The starting design was a 122-residue nanobody directed at a HicB family antitoxin from Microbacterium sp., and all three of its CDR loops lay against a largely helical site.

Target sequence: MLVRVPIDHHNLYERKAEELGIPLGSWVTMQLAELYDLPIPEYIHEELAAAEQRRRADESRQELPMPRTA

Starting nanobody: QVQLQESGGGLVQAGDSLRLSCTTSGSTSRVPTMGWFRQAPGEEREFGASISILGRTNYADSVKGRFTISRDNAKNTVYLQMNSLKAEDTAVYYCAAGSRLSSTRIEDYDYWGQGTQVTVSS

Predicted structure:
């Protein structure tokens, strides 16, 4: 399916998909699944799992010991 | 396997506020829907509120306007802010997780916490 949308709408959709760490098409699929009470496709569950693993890995690299000072 | 742990319950006075928390663990992904159910003594467990990973919320009529559900995906935590508490809000509150995005039905929730007691006195 190919759709045409205004650029500012597209930019918002991309930002929302990026916040979840999934492709734009998957984000749209989830929106429509919620709207029409459809199950989430298994491949999207896999994408969400991969995104969560990336977030956990990023958080571990950024954690530093915090010195206790006044 | 998803484990859910509620916290924040307790004894409060009518009119007070209380915030419940529920943290998920053991999941390889963020769960599509988190919800709060409650069970008063001698009653069936009933829907209170839900929030999807997309941020959409649902509320039972009995709590709408007084309770607010929110979600912090970075902490894998869902919150229930309960304002203007009444004696009839006294119940064990259960956090639940499901694989469908829009659900107020108990049957659509697959994982449950142990429950936290909320008691509202006059």
């Amino acid at each position: 399916m190919l759709v045409r949308v205004p650029i500012d709408h597209h930019n918002l959709y991309e930002r929302k998909a990026e916040e979840l760490g999934i492709p734009l098409g998957s984000w749209v699929t989830m929106q429509l699944a919620e709207l029409y009470d459809l199950p989430i496709p298994e491949y999207i569950h896999e994408e969400l799992a991969a995104a969560e693993q990336r977030r956990r890995a990023d958080e571990s690299r950024q954690e530093l010991p915090m010195p206790r000072t006044a | 396997q998803v484990q859910l742990q509620e916290s924040g319950g307790g004894l409060v006075q009518a009119g007070d506020s209380l915030r419940l928390s529920c943290t998920t663990s053991g999941s390889t992904s963020r769960v599509p829907t988190m919800g709060w159910f409650r069970q008063a003594p001698g009653e069936e467990r009933e829907f209170g509120a839900s929030i999807s990973i997309l941020g959409r919320t649902n509320y039972a009529d009995s709590v709408k306007g007084r309770f607010t559900i929110s979600r912090d995906n970075a902490k894998n935590t869902v919150y229930l802010q309960m304002n203007s508490l009444k004696a009839e809000d006294t119940a064990v509150y259960y956090c639940a997780a499901g694989s469908r995005l829009s659900s107020t039905r108990i049957e659509d929730y697959d994982y449950w916490g142990q429950g936290t007691q909320v008691t509202v006195s006059s």

Numbering is sequential along each chain, not by an antibody scheme. Binder CDR1 reached from target I40 to R56, CDR2 covered L20, M30, Q31 and E34, and CDR3 met M30, E34, D37 and I40. Every structure and every effect on binding described here came from computation, not experiment.

The first candidate, S52R/R100I, replaced a serine hydrogen-bonded to target E34 and an arginine salt-bridged to target D37. Its predicted interface was far worse than the starting one. No reliable pose emerged, so neither substitution could be blamed individually.

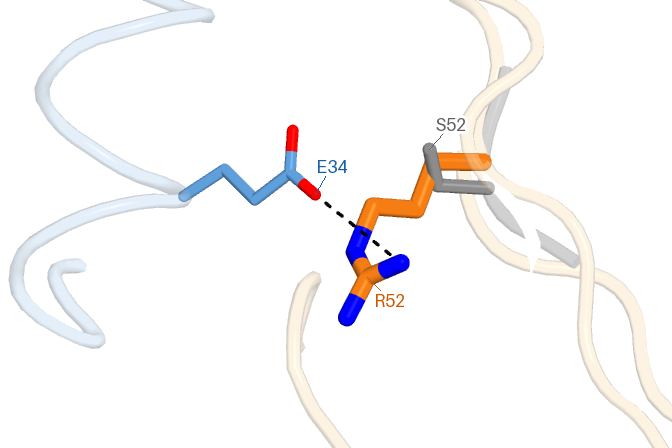
S52R beside target E34, with the old side chain gray, the new one orange and target residues blue. Each close-up shows one of several predicted models, with close polar atoms joined by dashes; a bond that most other predictions lack is treated as absent in the text.

S27E/R100Y altered the same arginine and a serine whose backbone hydrogen-bonded to target R56. Association was strongly disfavored in the prediction. The binder again lacked a dependable placement, and the shared loss of R100 suggested that target D37 needed its positive partner.

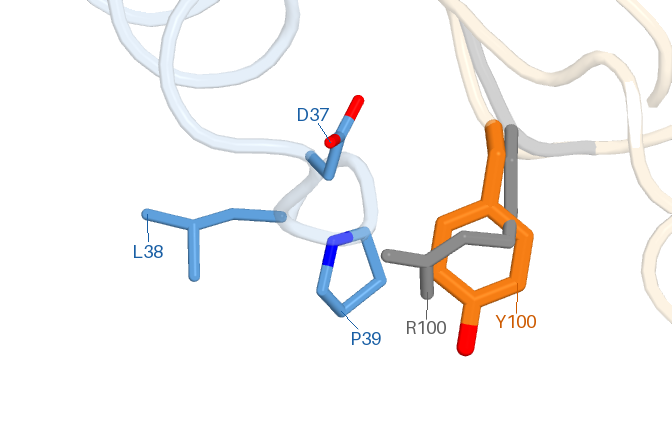
R100Y with target D37, L38 and P39.

D108R reversed the charge of a CDR3 residue with no steady target contact. The complex showed improved predicted binding and became the running best. R108 formed a salt bridge with target D37, probably turning an unfavorable charge into a complementary one. Binder R100 also gained packing against target L38 and P39, while binder R30 lost its packing on E52.

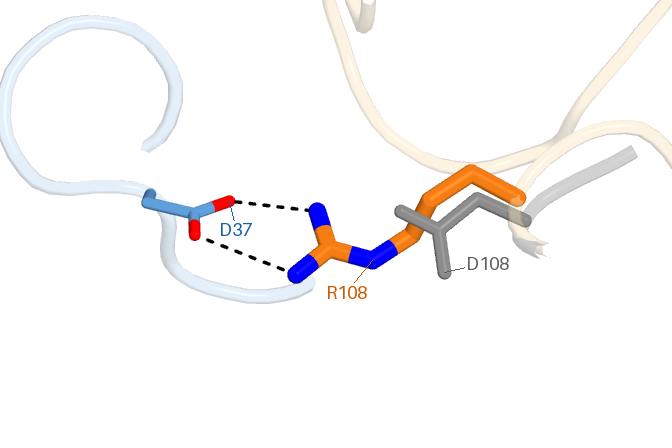
D108R with target D37.

S29Y/P32H changed a serine resting on target L48 and A49 and a proline resting on I40. The calculation flagged a large possible affinity loss. Y29 retained only A49, H32 reached I40, H45 and L48, and binder I53 traded target L20 for M30. These contacts did not explain the loss.

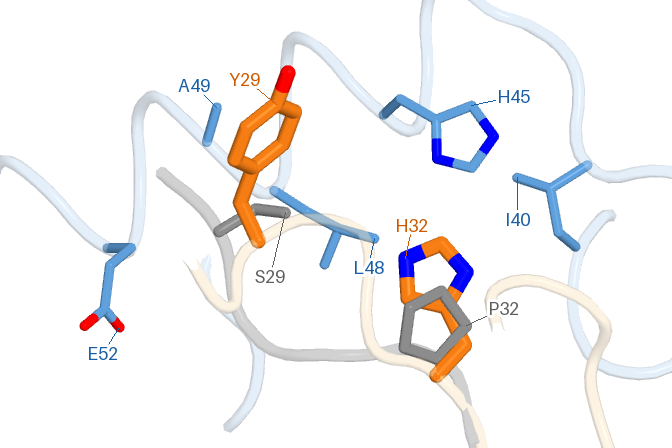
S29Y/P32H with target I40, H45, L48 and A49.

S29Y/R30I paired the same tyrosine with replacement of an arginine that by then had no stable contact. The modelled interface was much worse than that of the running best. Y29 again kept only target A49, and I30 merely grazed E52. Binder P32 and I53 gained contacts with H45 and L48, respectively, hinting at an unhelpful shift of the loops.

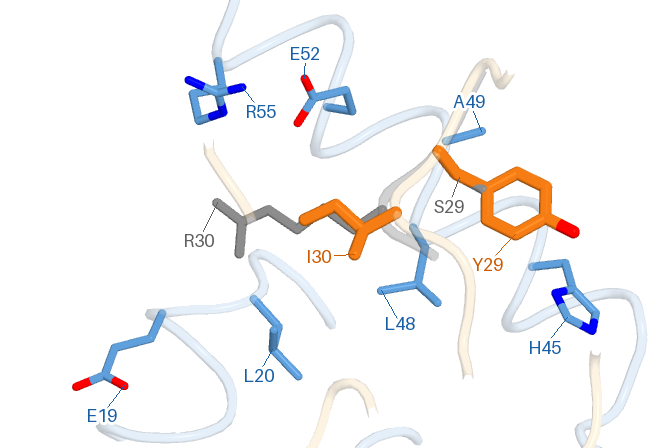
S29Y/R30I with target H45, L48, A49 and E52.

In R56Y/L101N, the original arginine bonded to target Q31 and E34, and the leucine lay across M30, E34 and I40. Predicted association was heavily disfavored. Y56 kept the Q31 hydrogen bond but lost the E34 salt bridge, and N101 touched only E34. Lost charge pairing and lost hydrophobic cover could each have contributed.

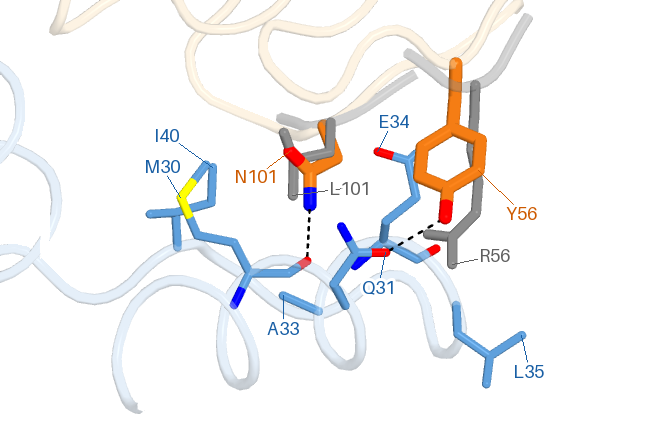
R56Y/L101N with target M30, Q31, E34 and I40.

S27G removed a side chain at a position that only brushed target R56. Computed binding was essentially unchanged, and the substitution was not kept. G27 hydrogen-bonded to that arginine through its backbone, suggesting that the serine side chain was dispensable.

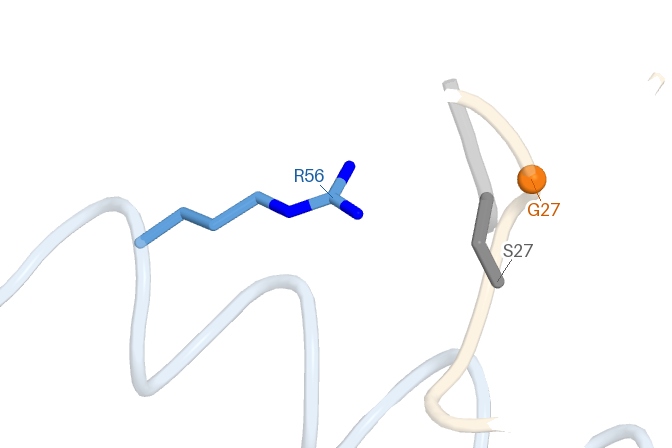
S27G with target R56.

T28D/S52Y replaced a threonine at the fringe of target E52 and the serine bonded to E34. A large drop in affinity was predicted. No credible pose was found. Tyrosine may have been too bulky beside E34, or the aspartate may have repelled E52.

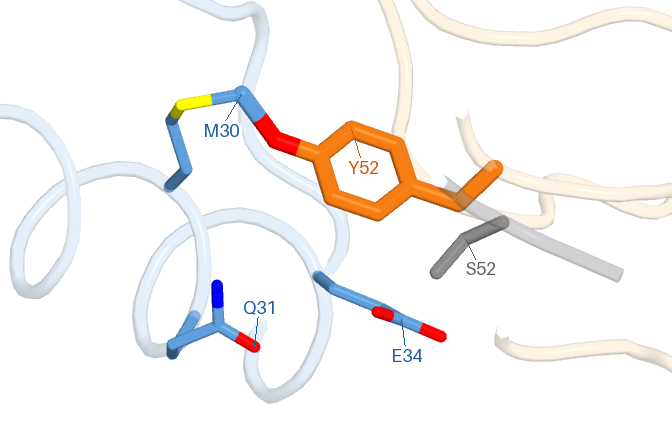
S52Y with target M30, Q31 and E34.

P32L/S52N changed the proline on target I40 and the serine bonded to E34. The interface was predicted to be better, and both substitutions entered the running best. L32 covered I40 and H45, while N52 preserved the hydrogen bond. Binder S102 gained target D37, although binder S29 lost its packing on L48 and A49. Broader nonpolar contact with the bond intact was a plausible cause, but neither substitution was tested alone.

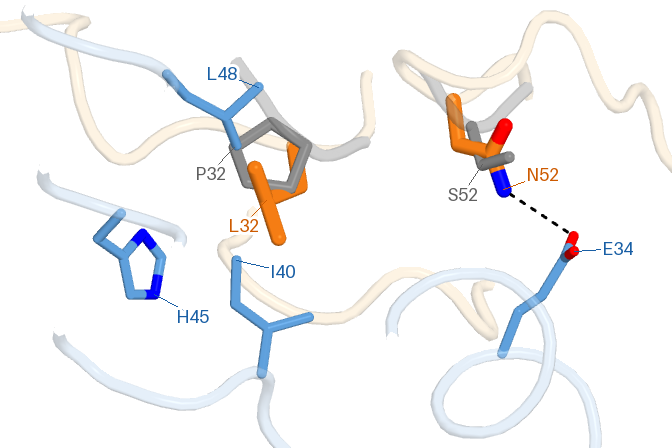
P32L/S52N with target E34, I40, H45 and L48.

L32D/L54Y replaced two leucines, one on target I40 and H45, the other on M30, Q31 and E34. Modelled association was far less favorable than for the running best. The pose was unresolved, though a charge against I40 and a large ring near M30 were both plausible liabilities.

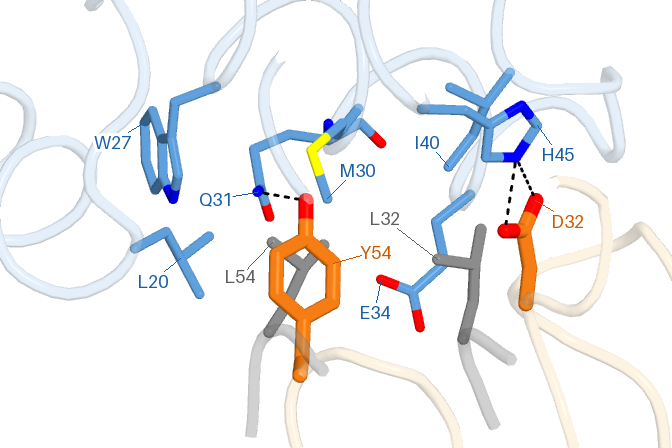
L32D/L54Y with target M30, Q31, E34, I40 and H45.

L54K/R56K put lysines in place of the leucine over target M30 and the arginine bonded to Q31 and E34. Predicted binding was severely impaired. Both lysines formed salt bridges with E34, but position 54 left M30 and binder L101 left I40. Extra charge pairing apparently could not replace nonpolar packing.

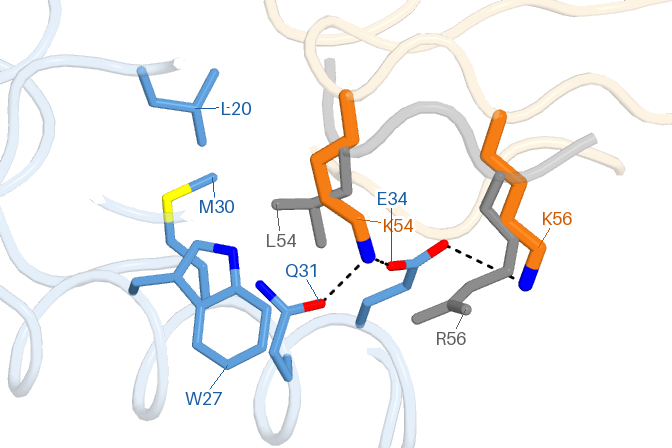
L54K/R56K with target M30, Q31 and E34.

R30G/N52L removed an arginine that now paired with target E42 and leaned on H45, along with the asparagine bonded to E34. The prediction pointed to a steep affinity loss. No trustworthy pose was obtained. Leucine could not donate a side-chain hydrogen bond to E34, which offered one explanation.

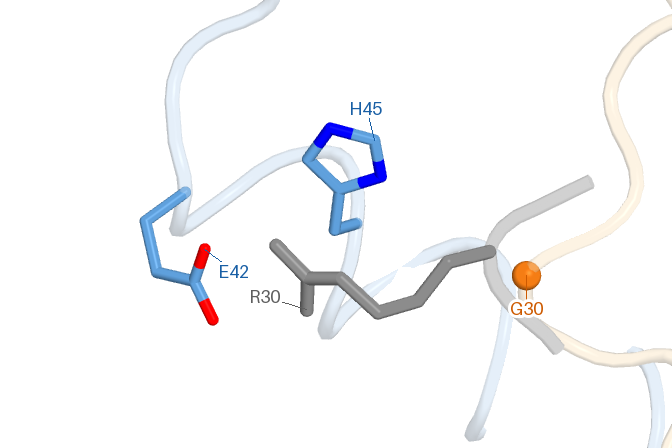
R30G with target E42 and H45.

L54N/L101Y replaced both leucines that covered target M30 and E34. The computed interface was worse than that of the running best. N54 turned to hydrogen-bond with target E19, W27 and the K16 backbone, while Y101 bonded to Q31 and no longer reached I40. Binder N52 lost its bond to E34 as S102 gained one. The new polar contacts seemingly did not repay this rearrangement.

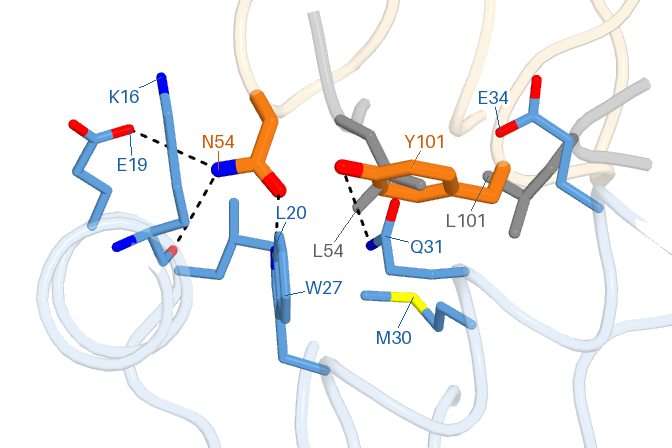
L54N/L101Y with target K16, E19, W27, M30, Q31 and E34.

R30Y/N52P again changed the arginine on target E42 and H45 and the asparagine on E34. Association was predicted to be much less favorable. Y30 retained both neighbors, with a hydrogen bond replacing the salt bridge, whereas P52 scarcely reached E34. This again suggested a need for a small donor at position 52.

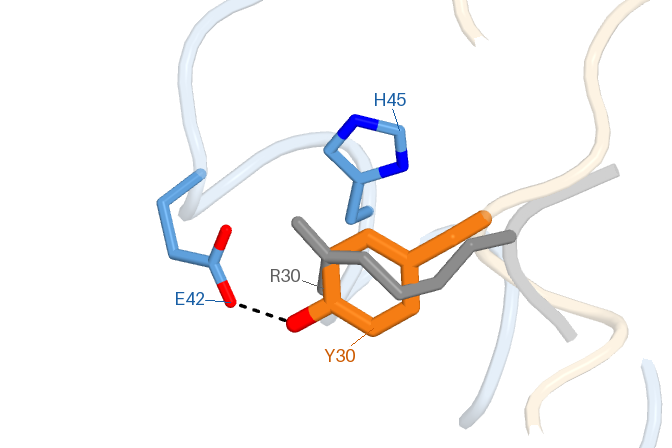
R30Y with target E42 and H45.

S29Y alone enlarged a serine that now made only marginal contact with target A49. Modelled binding was about the same, and the running best was retained. Y29 hydrogen-bonded to target E42 and packed against H45 and A49. Those gains may have been offset as binder L54 lost E34 and L101 lost I40.

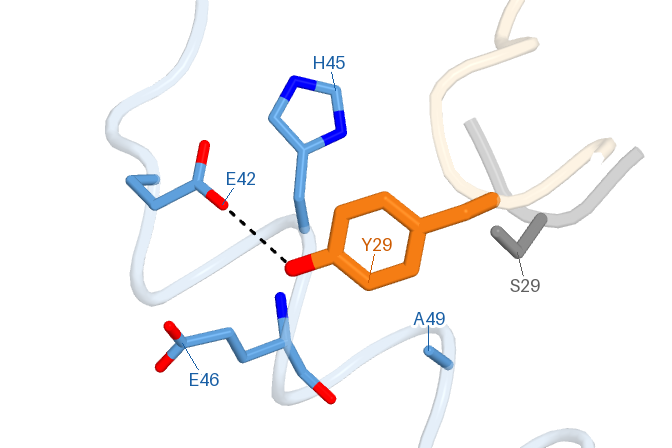
S29Y with target E42, H45 and A49.

S29Y/R30G changed that serine together with the arginine engaging target E42 and H45. The calculation indicated a possible affinity gain, and the pair joined the running best. Y29 kept the contacts it had made alone and also packed against E42, while G30 hardly touched H45 and binder L101 again lost I40. Since tyrosine alone was neutral, glycine made the difference in this setting, perhaps by freeing room or loosening the loop for the ring.

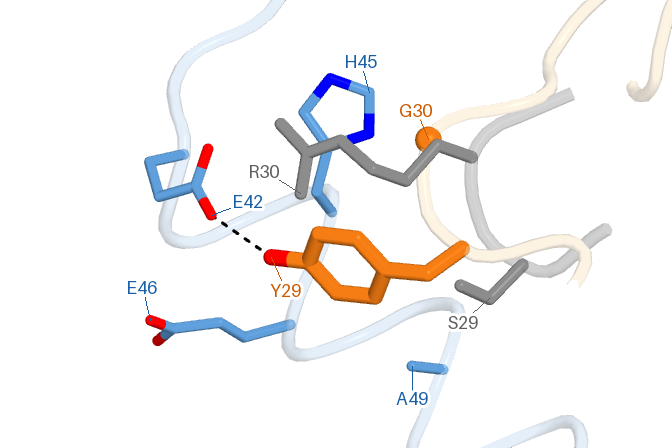
S29Y/R30G with target E42, H45 and A49.

L54Y/R100V replaced the leucine on target M30 and E34 and the arginine spanning D37, L38 and P39. The predicted interface was far poorer than that of the running best. As with the earlier replacements of R100 and the earlier L54Y, no pose could be assigned with confidence, leaving both substitutions suspect.

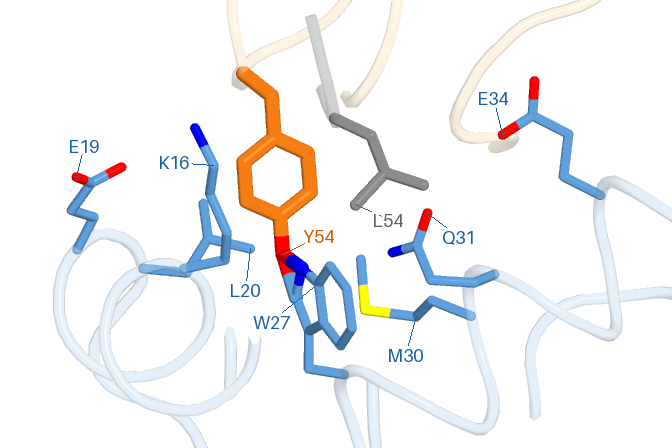
L54Y with target W27, M30, Q31 and E34.

The best design overall carried S29Y/R30G/P32L/S52N/D108R. It was predicted to bind far better than the start, with a confidently modelled interface.

Final nanobody: QVQLQESGGGLVQAGDSLRLSCTTSGSTYGVLTMGWFRQAPGEEREFGASINILGRTNYADSVKGRFTISRDNAKNTVYLQMNSLKAEDTAVYYCAAGSRLSSTRIERYDYWGQGTQVTVSS

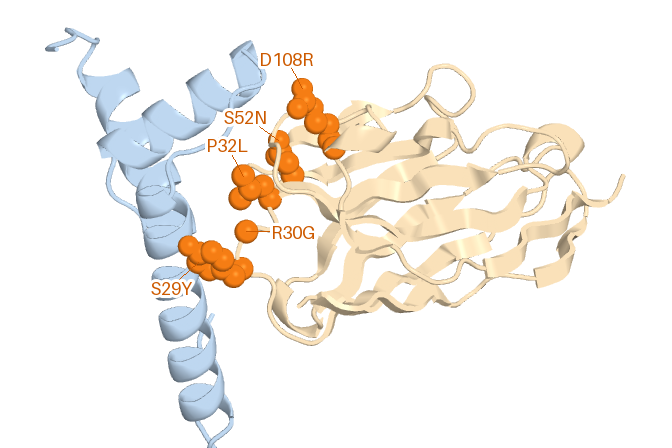
The final complex, with the target pale blue, the binder pale orange and side chains differing from the start as orange spheres.

The predictions favored a binder that met the target's acidic residues with complementary side chains and covered the nonpolar surface between them. Target D37 was best served by arginines at binder positions 100 and 108, and target E34 by arginine at 56 and a small hydrogen-bond donor, asparagine or serine, at 52. Leucines at 54 and 101 covered target M30, leucine at 32 covered I40 and H45, and binder I53 rested on L48. Tyrosine at 29 engaged target E42, H45 and A49, but was favored only with glycine at 30.

The predictions disfavored removing R100 or R56, placing bulky or non-donating residues at 52, and exchanging the interface leucines for polar, charged or aromatic residues. These cautions all came from paired substitutions, so they were less certain for any single position. Additional hydrogen bonds or salt bridges did not improve predicted binding where existing nonpolar packing was given up to make them.